A binder for this site on a toxin from Hyphomicrobiales had to deal with mixed chemistry. Leucine and isoleucine side chains offered nonpolar surface to bury, but they lay among charged residues and backbone groups that pay a price for leaving water unless they find new partners.

Target sequence, possibly a single domain of the toxin: MDIRWSDEKNDLLKLKFGFGFERIIIALSDGKLLSDRHHVNEERYPHQRQLIIEIEAYAFVVPYVETEDGIFLKTFFPSRKATRDYLKGEAP

Starting binder, a nanobody of 115 residues: QVQLQESGGGLVQAGGSLRLSCAVSGITFSDSVLYWYRQAPGKQRELVAIIFISGGALYADSAKGRFTISRDNTKNTVYLQMDNLKPEDTAVYYCNALFRLRYYWGQGTQVTVSS

In silico complex, binder last:
């Protein structure tokens, strides 16, 4: 029991992107984590962090919080800025 | 110079336990994501566990309930506690760290589980 998410949020993400948090797990297992960083607004969100994950040569930002036994993934979204910052040569 | 040094491997009977350690120097350990991977003969290297900077952990299905990853930021060391070992756990186990967009690998430690 290590990574969790809301099933409702996962369904919404699948509708929007064609995949849900399960794809994030695959990427983590495949060594596609690029960064684990503080939320950009540490003062407002001091307990939230962000995973930056490569999926098909594009960077996704995955906000998460720590749980007792692992992490809880809140959402994910693609980021042009993260793609530039973490993946030289941009997305395909 | 970045160094990841695994230790604690060896030969153990099925059902036994081992604790692997990986001492890390040359990077800021508390700002690193730490991993254990393993590679069995004739197989591709596979993820065993991740410990995030937050301290949260992720486990491969083969490790859940038997293995525990942990970190000690005061000793710059990541651990893998392996319990109820099985012959299929036989592999070279590698420590791996993500720091500032780079992955750093240890040389591996052999774990052999006899029936």
């Amino acid at each position: 029991m290590d990574i969790r998410w809301s099933d409702e949020k996962n369904d919404l993400l699948k509708l929007k992107f064609g995949f849900g948090f399960e794809r994030i797990i695959i990427a983590l297992s495949d060594g596609k984590l690029l960064s684990d960083r503080h939320h950009v607004n540490e003062e407002r969100y001091p307990h939230q962090r962000q995973l930056i994950i490569e999926i098909e040569a594009y960077a996704f930002v995955v906000p998460y919080v720590e749980t007792e036994d692992g992490i809880f993934l809140k959402t994910f979204f693609p980021s042009r800025k993260a793609t530039r910052d973490y993946l030289k040569g941009e997305a395909p | 110079q970045v160094q990841l040094q695994e230790s604690g491997g060896g030969l153990v009977q099925a059902g036994g336990s081992l604790r692997l350690s990986c001492a890390v120097s040359g990077i800021t350990f508390s700002d690193s994501v730490l991993y254990w991977y393993r590679q069995a003969p004739g197989k591709q290297r596979e993820l065993v566990a991740i410990i995030f900077i937050s301290g949260g952990a992720l486990y491969a299905d083969s490790a859940k309930g038997r293995f525990t990853i942990s970190r000690d930021n005061t000793k710059n060391t990541v651990y893998l506690q392996m319990d109820n070992l099985k012959p299929e756990d036989t592999a070279v186990y590698y420590c791996n760290a993500l720091f500032r967009l780079r992955y750093y690998w240890g040389q591996g430690t052999q774990v052999t589980v006899s029936s």

Residues were numbered sequentially along each chain, not by an antibody scheme. All structures and binding outcomes here were computed, and none was measured.

In the starting model, the binder's Val33, in the CDR1 loop, rested against target Leu33 and Asp36. From CDR2, Ile50, Phe52 and Leu58 gathered around target Leu28, while Ile53 met target Asp36 and Arg49. CDR3 reached target Leu33, Leu34 and Tyr86. This design began as the current lead, the reference against which each step was compared.

With Y103F, the binder was predicted to hold the target far less firmly. Tyr103 in CDR3 had formed a hydrogen bond to the backbone of target Leu33, and the variant could not be placed reliably on the target. Phenylalanine keeps the ring and lacks only the hydroxyl, which suggested that this polar link was an important anchor. Tyr103 stayed.

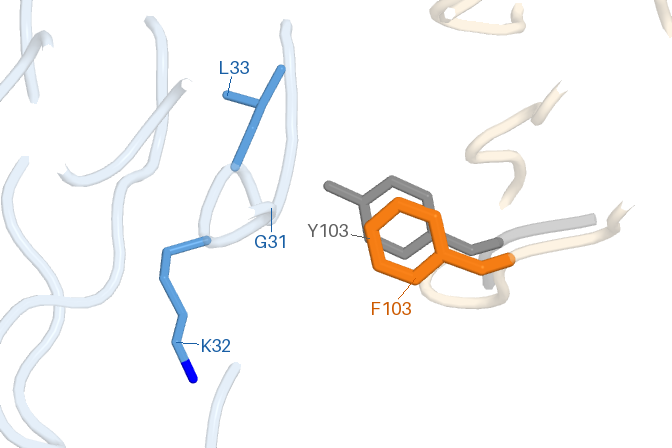
Y103F beside target Gly31, Lys32 and Leu33, with the old side chain in gray, the new one in orange and target residues in blue. The close-ups each come from a single predicted structure, whose polar contacts are dashed; a bond that most other predictions lack is treated as absent in the text.

The next step tried S54T; modelled binding dropped. Ser54 in CDR2 had lain against target Tyr64 and Glu66, whereas threonine leaned on target Arg49. The added methyl group probably fitted the original niche poorly. A new hydrogen bond from binder Tyr103 to the backbone of target Gly31 did not compensate, and the substitution was set aside.

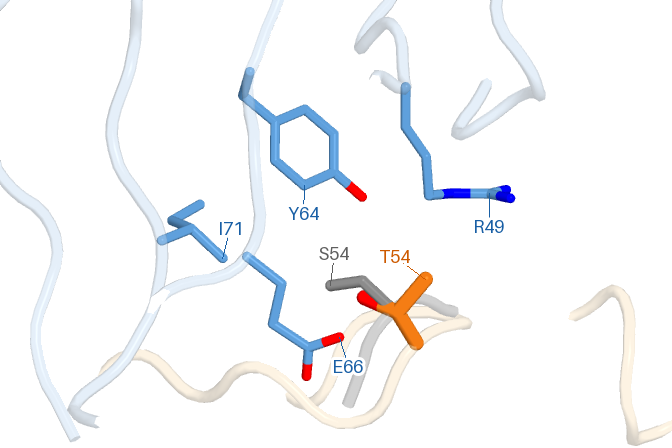
S54T among target Arg49, Tyr64, Glu66 and Ile71.

Introduced into the current lead, Y59W+Y103R was a setback for predicted binding. In CDR2, Tyr59 had contacted target Asp2, and tryptophan shifted to target Met1. Binder Arg103 preserved the hydrogen bond to the backbone of target Leu33 and added another to that of Gly31, while binder Ala57 also met Met1. These contacts did not readily explain the decline, and neither substitution was kept.

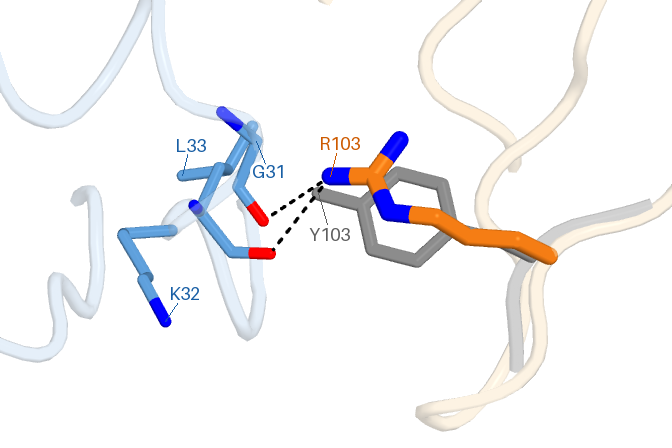
Y103R beside target Gly31, Lys32 and Leu33.

When G56D+L101R was put into the binder, computed affinity fell sharply. Gly56 in CDR2 had only grazed target Gly70 and Ile71, and Leu101 in CDR3 had rested on target Tyr86. The variant gave no dependable binding arrangement and was dropped. A side chain in place of glycine may have crowded the loop, or either new charge may have been poorly accommodated.

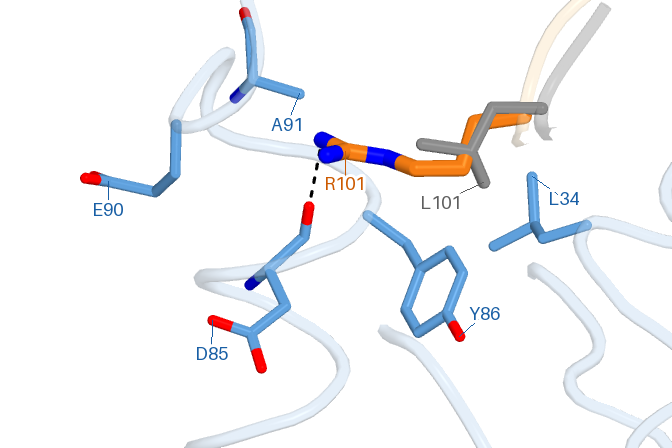
L101R near target Leu34, Asp85, Tyr86 and Glu90.

With V33N, the binder's predicted hold was much weaker. Its Val33 had sat against target Leu33 and Asp36, and with asparagine the position of the whole binder became uncertain. The two side chains are similar in size, so the likely cost was setting a polar amide against the target's leucine. Valine remained.

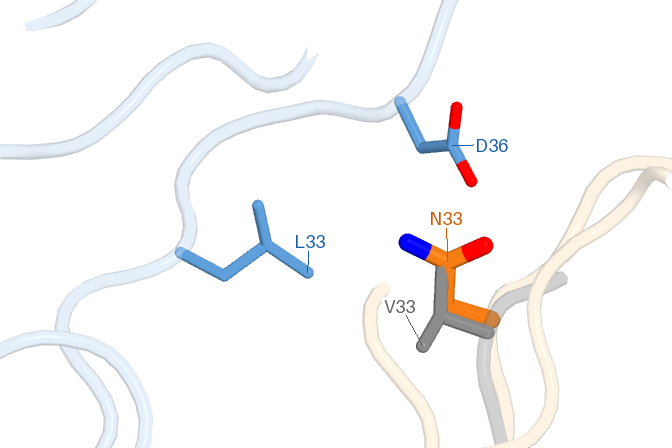
V33N facing target Leu33 and Asp36.

F52G+A57V was tried next; binding dropped steeply in the model. Binder Phe52 had covered a hydrophobic patch of target Leu28, Leu51 and Ile71, while binder Ala57 had merely brushed target Asp2 and Gly70. No trustworthy complex emerged, and the pair was discarded. Removing the ring plausibly left that patch unfilled, although the valine's share could not be separated.

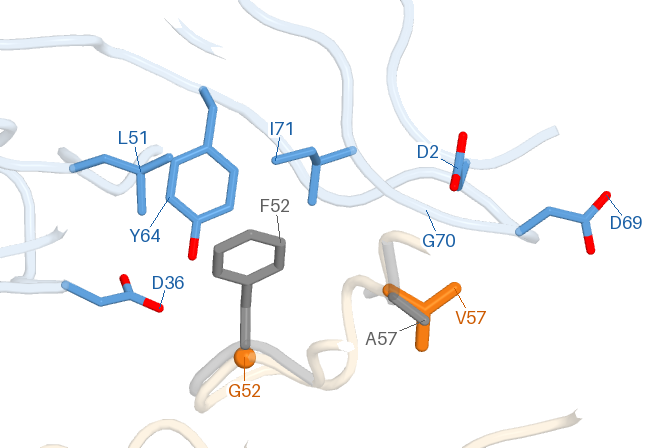
F52G+A57V laid onto the current lead's pose, near target Asp2, Leu51, Gly70 and Ile71.

Introduced alone, Y59P set predicted binding back. The contact between binder Tyr59 and target Asp2 gave way to only a faint approach to target Met1 and Asp2. Proline has little reach, lacks an amide hydrogen and restricts the backbone, any of which could have mattered at this end of CDR2. The current lead was unchanged.

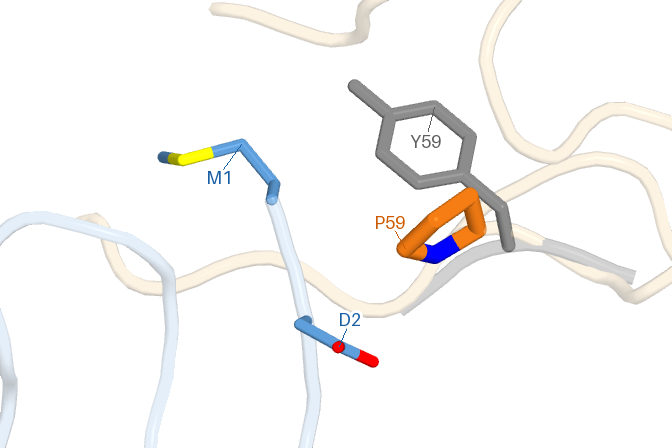
Y59P next to target Met1 and Asp2.

When F52W went into the binder, expected affinity fell a long way. Phenylalanine had fitted against target Leu28, Leu51 and Ile71, but tryptophan left the complex without a reliable geometry. Both are hydrophobic aromatics, so the patch apparently selected for size and shape as well. Binder Phe52 was retained.

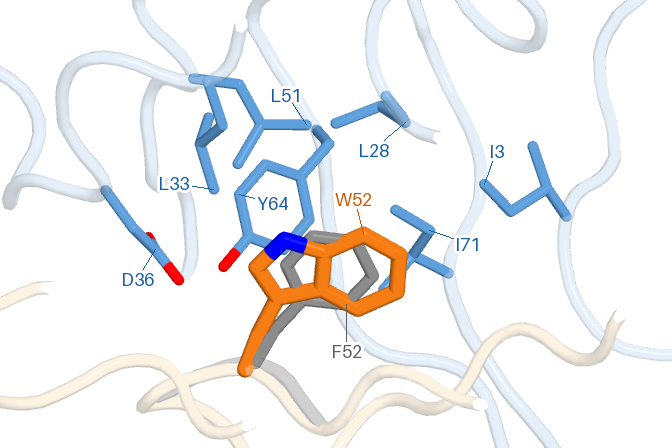
F52W superimposed on the current lead's pose, among target Leu28, Leu33, Leu51 and Ile71.

With L58F+Y103R, the binder was predicted to hold the target about as firmly as before. Phe58 in CDR2 kept leucine's contact with target Ile3 and exchanged target Leu28 for Ile25. Binder Arg103 maintained the hydrogen bond to the backbone of target Leu33, suggesting that another long donor could stand in for tyrosine. Opposing effects might also have cancelled, and the pair was not adopted.

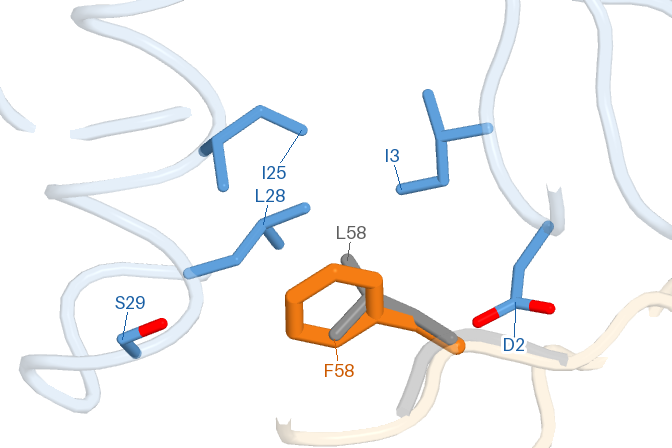
L58F near target Ile3, Ile25 and Leu28.

The following step tried I53P+L98T; modelled binding dropped heavily. Binder Ile53 had hydrogen-bonded through its backbone to target Asp36 and lain against Asp36 and Arg49, while Leu98 in CDR3 had covered target Leu33 and Leu34. The variant found no convincing placement and was rejected. Proline cannot donate a backbone hydrogen bond, and threonine offers less nonpolar surface than leucine, so either could have been responsible.

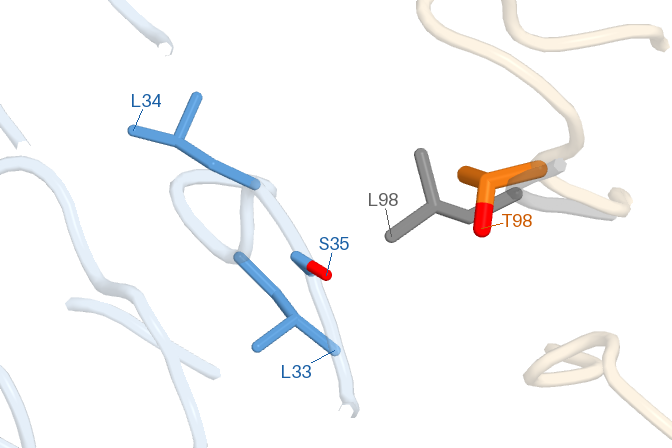
L98T laid onto the current lead's pose, beside target Leu33, Leu34 and Ser35.

Introduced into the current lead, L58F+Y59M was an improvement for predicted binding. Binder Phe58 again lay against target Ile3 and Ile25, and Met59 contacted target Met1 where tyrosine had met Asp2. Binder Ala57 and framework Thr68 also closed on Met1, and binder Ser54 gained a hydrogen bond to target Tyr64. Better nonpolar coverage of the target's N-terminus was a plausible cause, though neither substitution was isolated. This variant became the current lead.

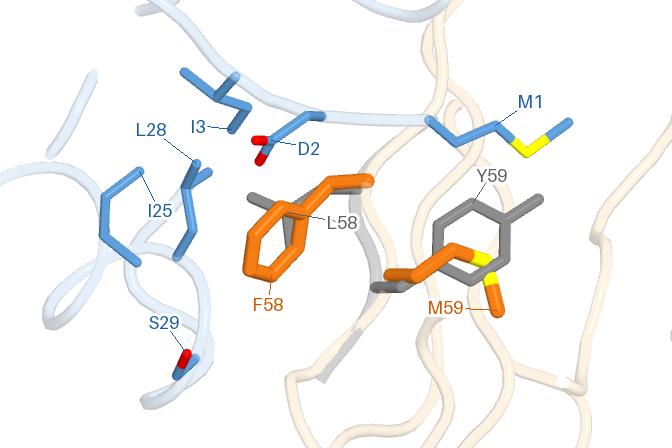
L58F+Y59M near target Met1, Asp2, Ile3, Ile25 and Leu28.

When S54Y was put into the binder, computed affinity fell steeply. Serine's hydrogen bond to target Tyr64 was lost, and the tyrosine lay against target His38 and Arg49 instead, while binder Phe52 picked up target Asp36. As with threonine, the larger side chain seemed unable to use the space beside Tyr64. The substitution was not kept.

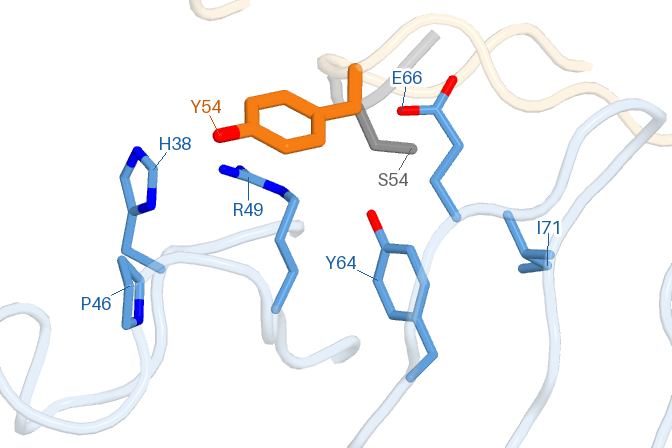
S54Y among target His38, Arg49, Tyr64 and Glu66.

With I53H+S54Q, the binder held the target far less firmly in the model. Binder Ile53 had engaged target Asp36 and Arg49, and Ser54 had bonded to target Tyr64, but the variant could not be positioned with any certainty. Histidine may have matched isoleucine's site poorly, or glutamine may have been too long for serine's. Both were set aside.

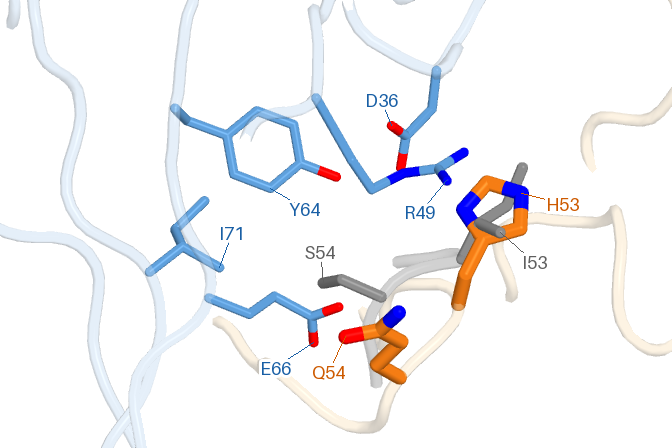
I53H+S54Q near target Asp36, Arg49, Tyr64 and Glu66.

Y35T was tried next; predicted binding dropped. Tyr35 in CDR1 had only skimmed target Leu33, and threonine made no consistent contact with the target. The hydrogen bond from binder Ser54 to target Tyr64 also disappeared. The ring may therefore have acted indirectly, supporting the binder's neighbouring residues. The current lead stood.

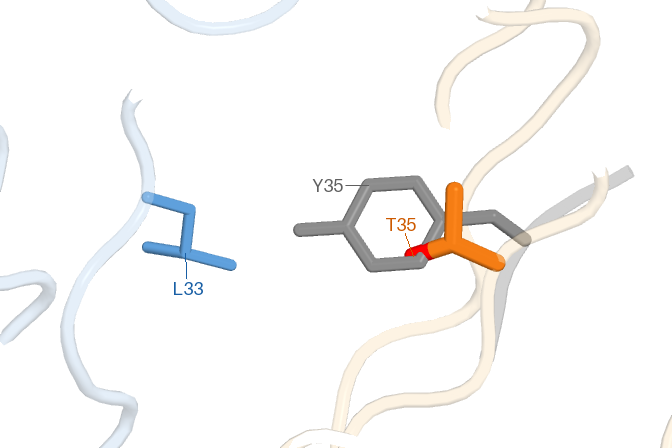
Y35T near target Leu33.

Introduced at the same position, Y35F was an improvement for computed binding. Phenylalanine grazed target Leu33 just as tyrosine had, so the contacts did not explain the gain. Taken with the threonine result, it suggested that the ring was useful while the hydroxyl was a burden, perhaps because it was shielded from water. Phe35 was carried forward in the current lead.

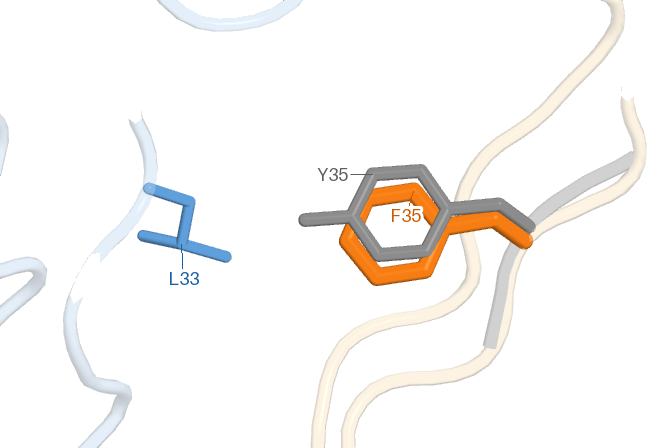
Y35F near target Leu33.

When S54G+L101P went into the binder, expected affinity rose. Binder Gly54 gave up the hydrogen bond to target Tyr64 and only brushed target Asp36, Arg49 and Glu66. Binder Pro101 lost leucine's contact with target Tyr86, and binder Phe52 left target Leu28. In exchange, the backbone of binder Gly56 hydrogen-bonded to target Glu66, binder Ala57 formed a backbone-to-backbone hydrogen bond with target Asp2, and binder Arg100 settled against Tyr86. Flexible glycine may have let CDR2 reseat while proline reshaped CDR3, but their contributions could not be separated. Both entered the current lead.

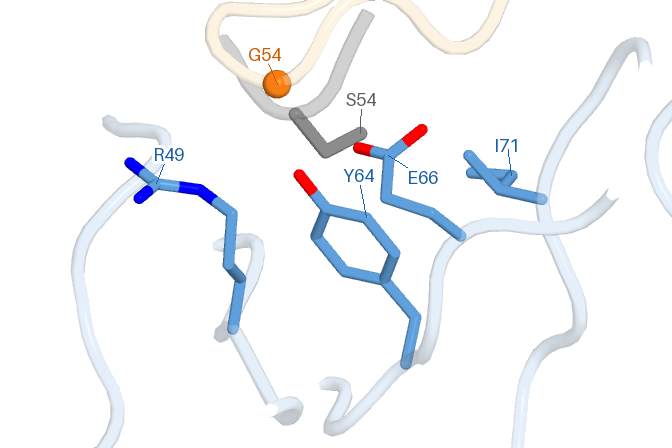
S54G among target Arg49, Tyr64, Glu66 and Ile71.

With G54S+Y103Q, the binder's predicted hold was much weaker. The restored serine regained target Tyr64 and Glu66, and binder Phe52 met target Leu28 and Leu33, but the backbone hydrogen bonds of binder Gly56 and Ala57 vanished, as did one from binder Arg100 to the backbone of target Pro92. Binder Gln103 only skimmed target Gly31 and Leu33, without tyrosine's hydrogen bond. Losses in either loop could have caused the decline, and the pair was discarded.

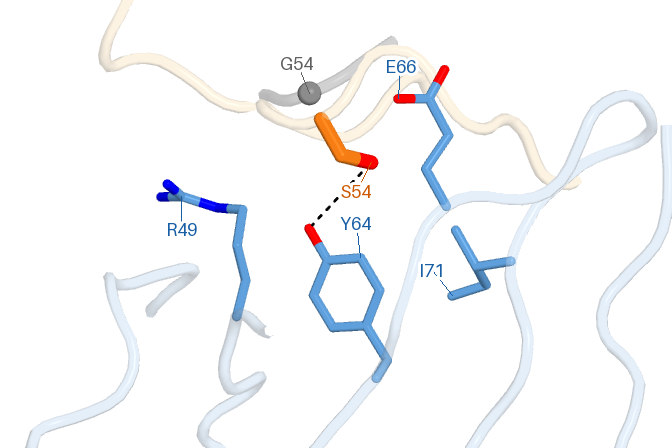
G54S among target Arg49, Tyr64, Glu66 and Ile71.

Another step tried G56V+F58R; modelled binding dropped sharply. Binder Gly56 had bonded to target Glu66, and binder Phe58 had rested on target Ile3. The variant yielded no credible complex and was dropped. Branched valine may have distorted the loop, and charged arginine was probably a poor partner for the target's isoleucine.

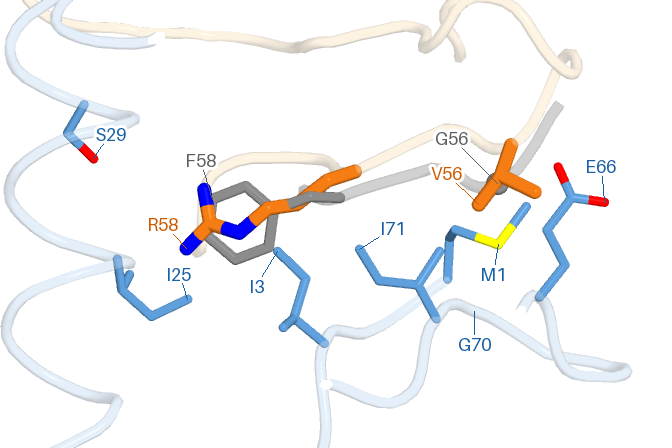
G56V+F58R near target Ile3, Ile25, Glu66 and Ile71.

Introduced into the current lead, I53A+G56N was a large setback for predicted binding. Binder Ala53 scarcely reached target Asp36 and Arg49 and lost the backbone hydrogen bond to Asp36. Binder Asn56 traded the bond to target Glu66 for contacts with target Met1, Gly70 and Ile71. Binder Phe52, Ala57 and Met59 also lost their links to target Ile71, Asp2 and Met1, respectively. Much of CDR2 appeared to have been unseated by one or both substitutions, and neither was kept.

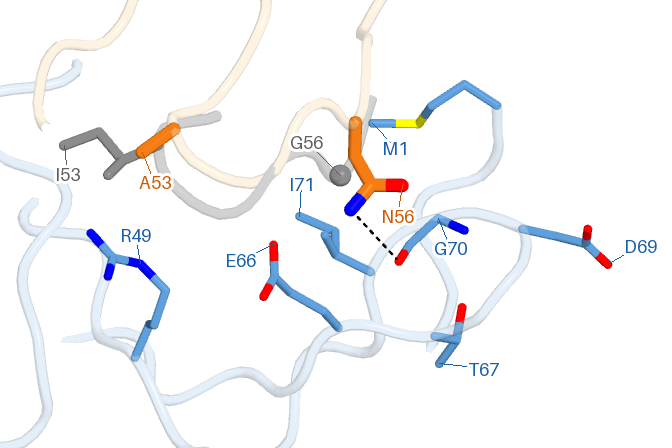
I53A+G56N near target Met1, Arg49, Glu66, Gly70 and Ile71.

The best design overall carried Y35F+S54G+L58F+Y59M+L101P. It was predicted to bind far better than the starting nanobody, and its interface was modelled with confidence.

Final binder: QVQLQESGGGLVQAGGSLRLSCAVSGITFSDSVLFWYRQAPGKQRELVAIIFIGGGAFMADSAKGRFTISRDNTKNTVYLQMDNLKPEDTAVYYCNALFRPRYYWGQGTQVTVSS

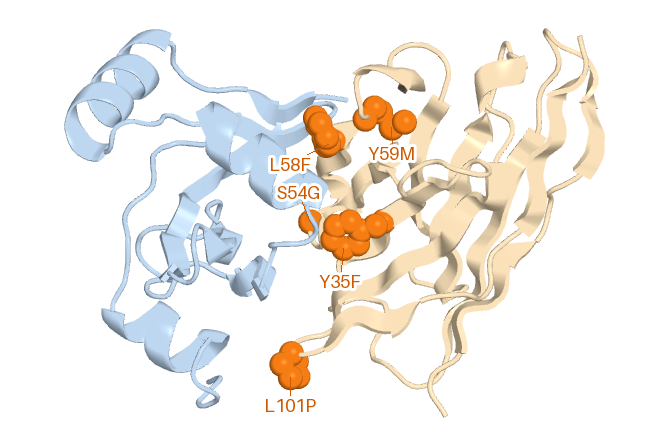
The whole final complex, with the target in pale blue, the binder in pale orange and the side chains that differ from the start as orange spheres.

Taken together, the predictions favored a closely fitted hydrophobic core. Binder Phe52 lay on target Ile3, Leu51 and Ile71, binder Ile50 on target Leu28, and binder Val33 and Leu98 around target Leu33, with a hydroxyl-free ring nearby at binder position 35. Binder Phe58 and Met59, favored as a pair, extended that coverage over target Ile3 and Met1.

Around the core, the models favored hydrogen bonds involving backbone: from the main chain of binder Ile53, Gly56 and Ala57 to target Asp36, Glu66 and Asp2, respectively, and from a long donor such as tyrosine at binder position 103 to target Leu33. At the edges, binder Lys64 formed a salt bridge with target Asp2, and binder Arg100 reached target Tyr86, Ala91 and Pro92. Glycine at binder position 54 was preferred in combination with Pro101.

The predictions argued against anything bulkier than serine at binder position 54, a polar amide at 33, tryptophan at 52, proline at 59, and loss of the ring at 35 or the donor at 103. Every replacement of binder Ile53 or Gly56 also fared badly, though always alongside another substitution.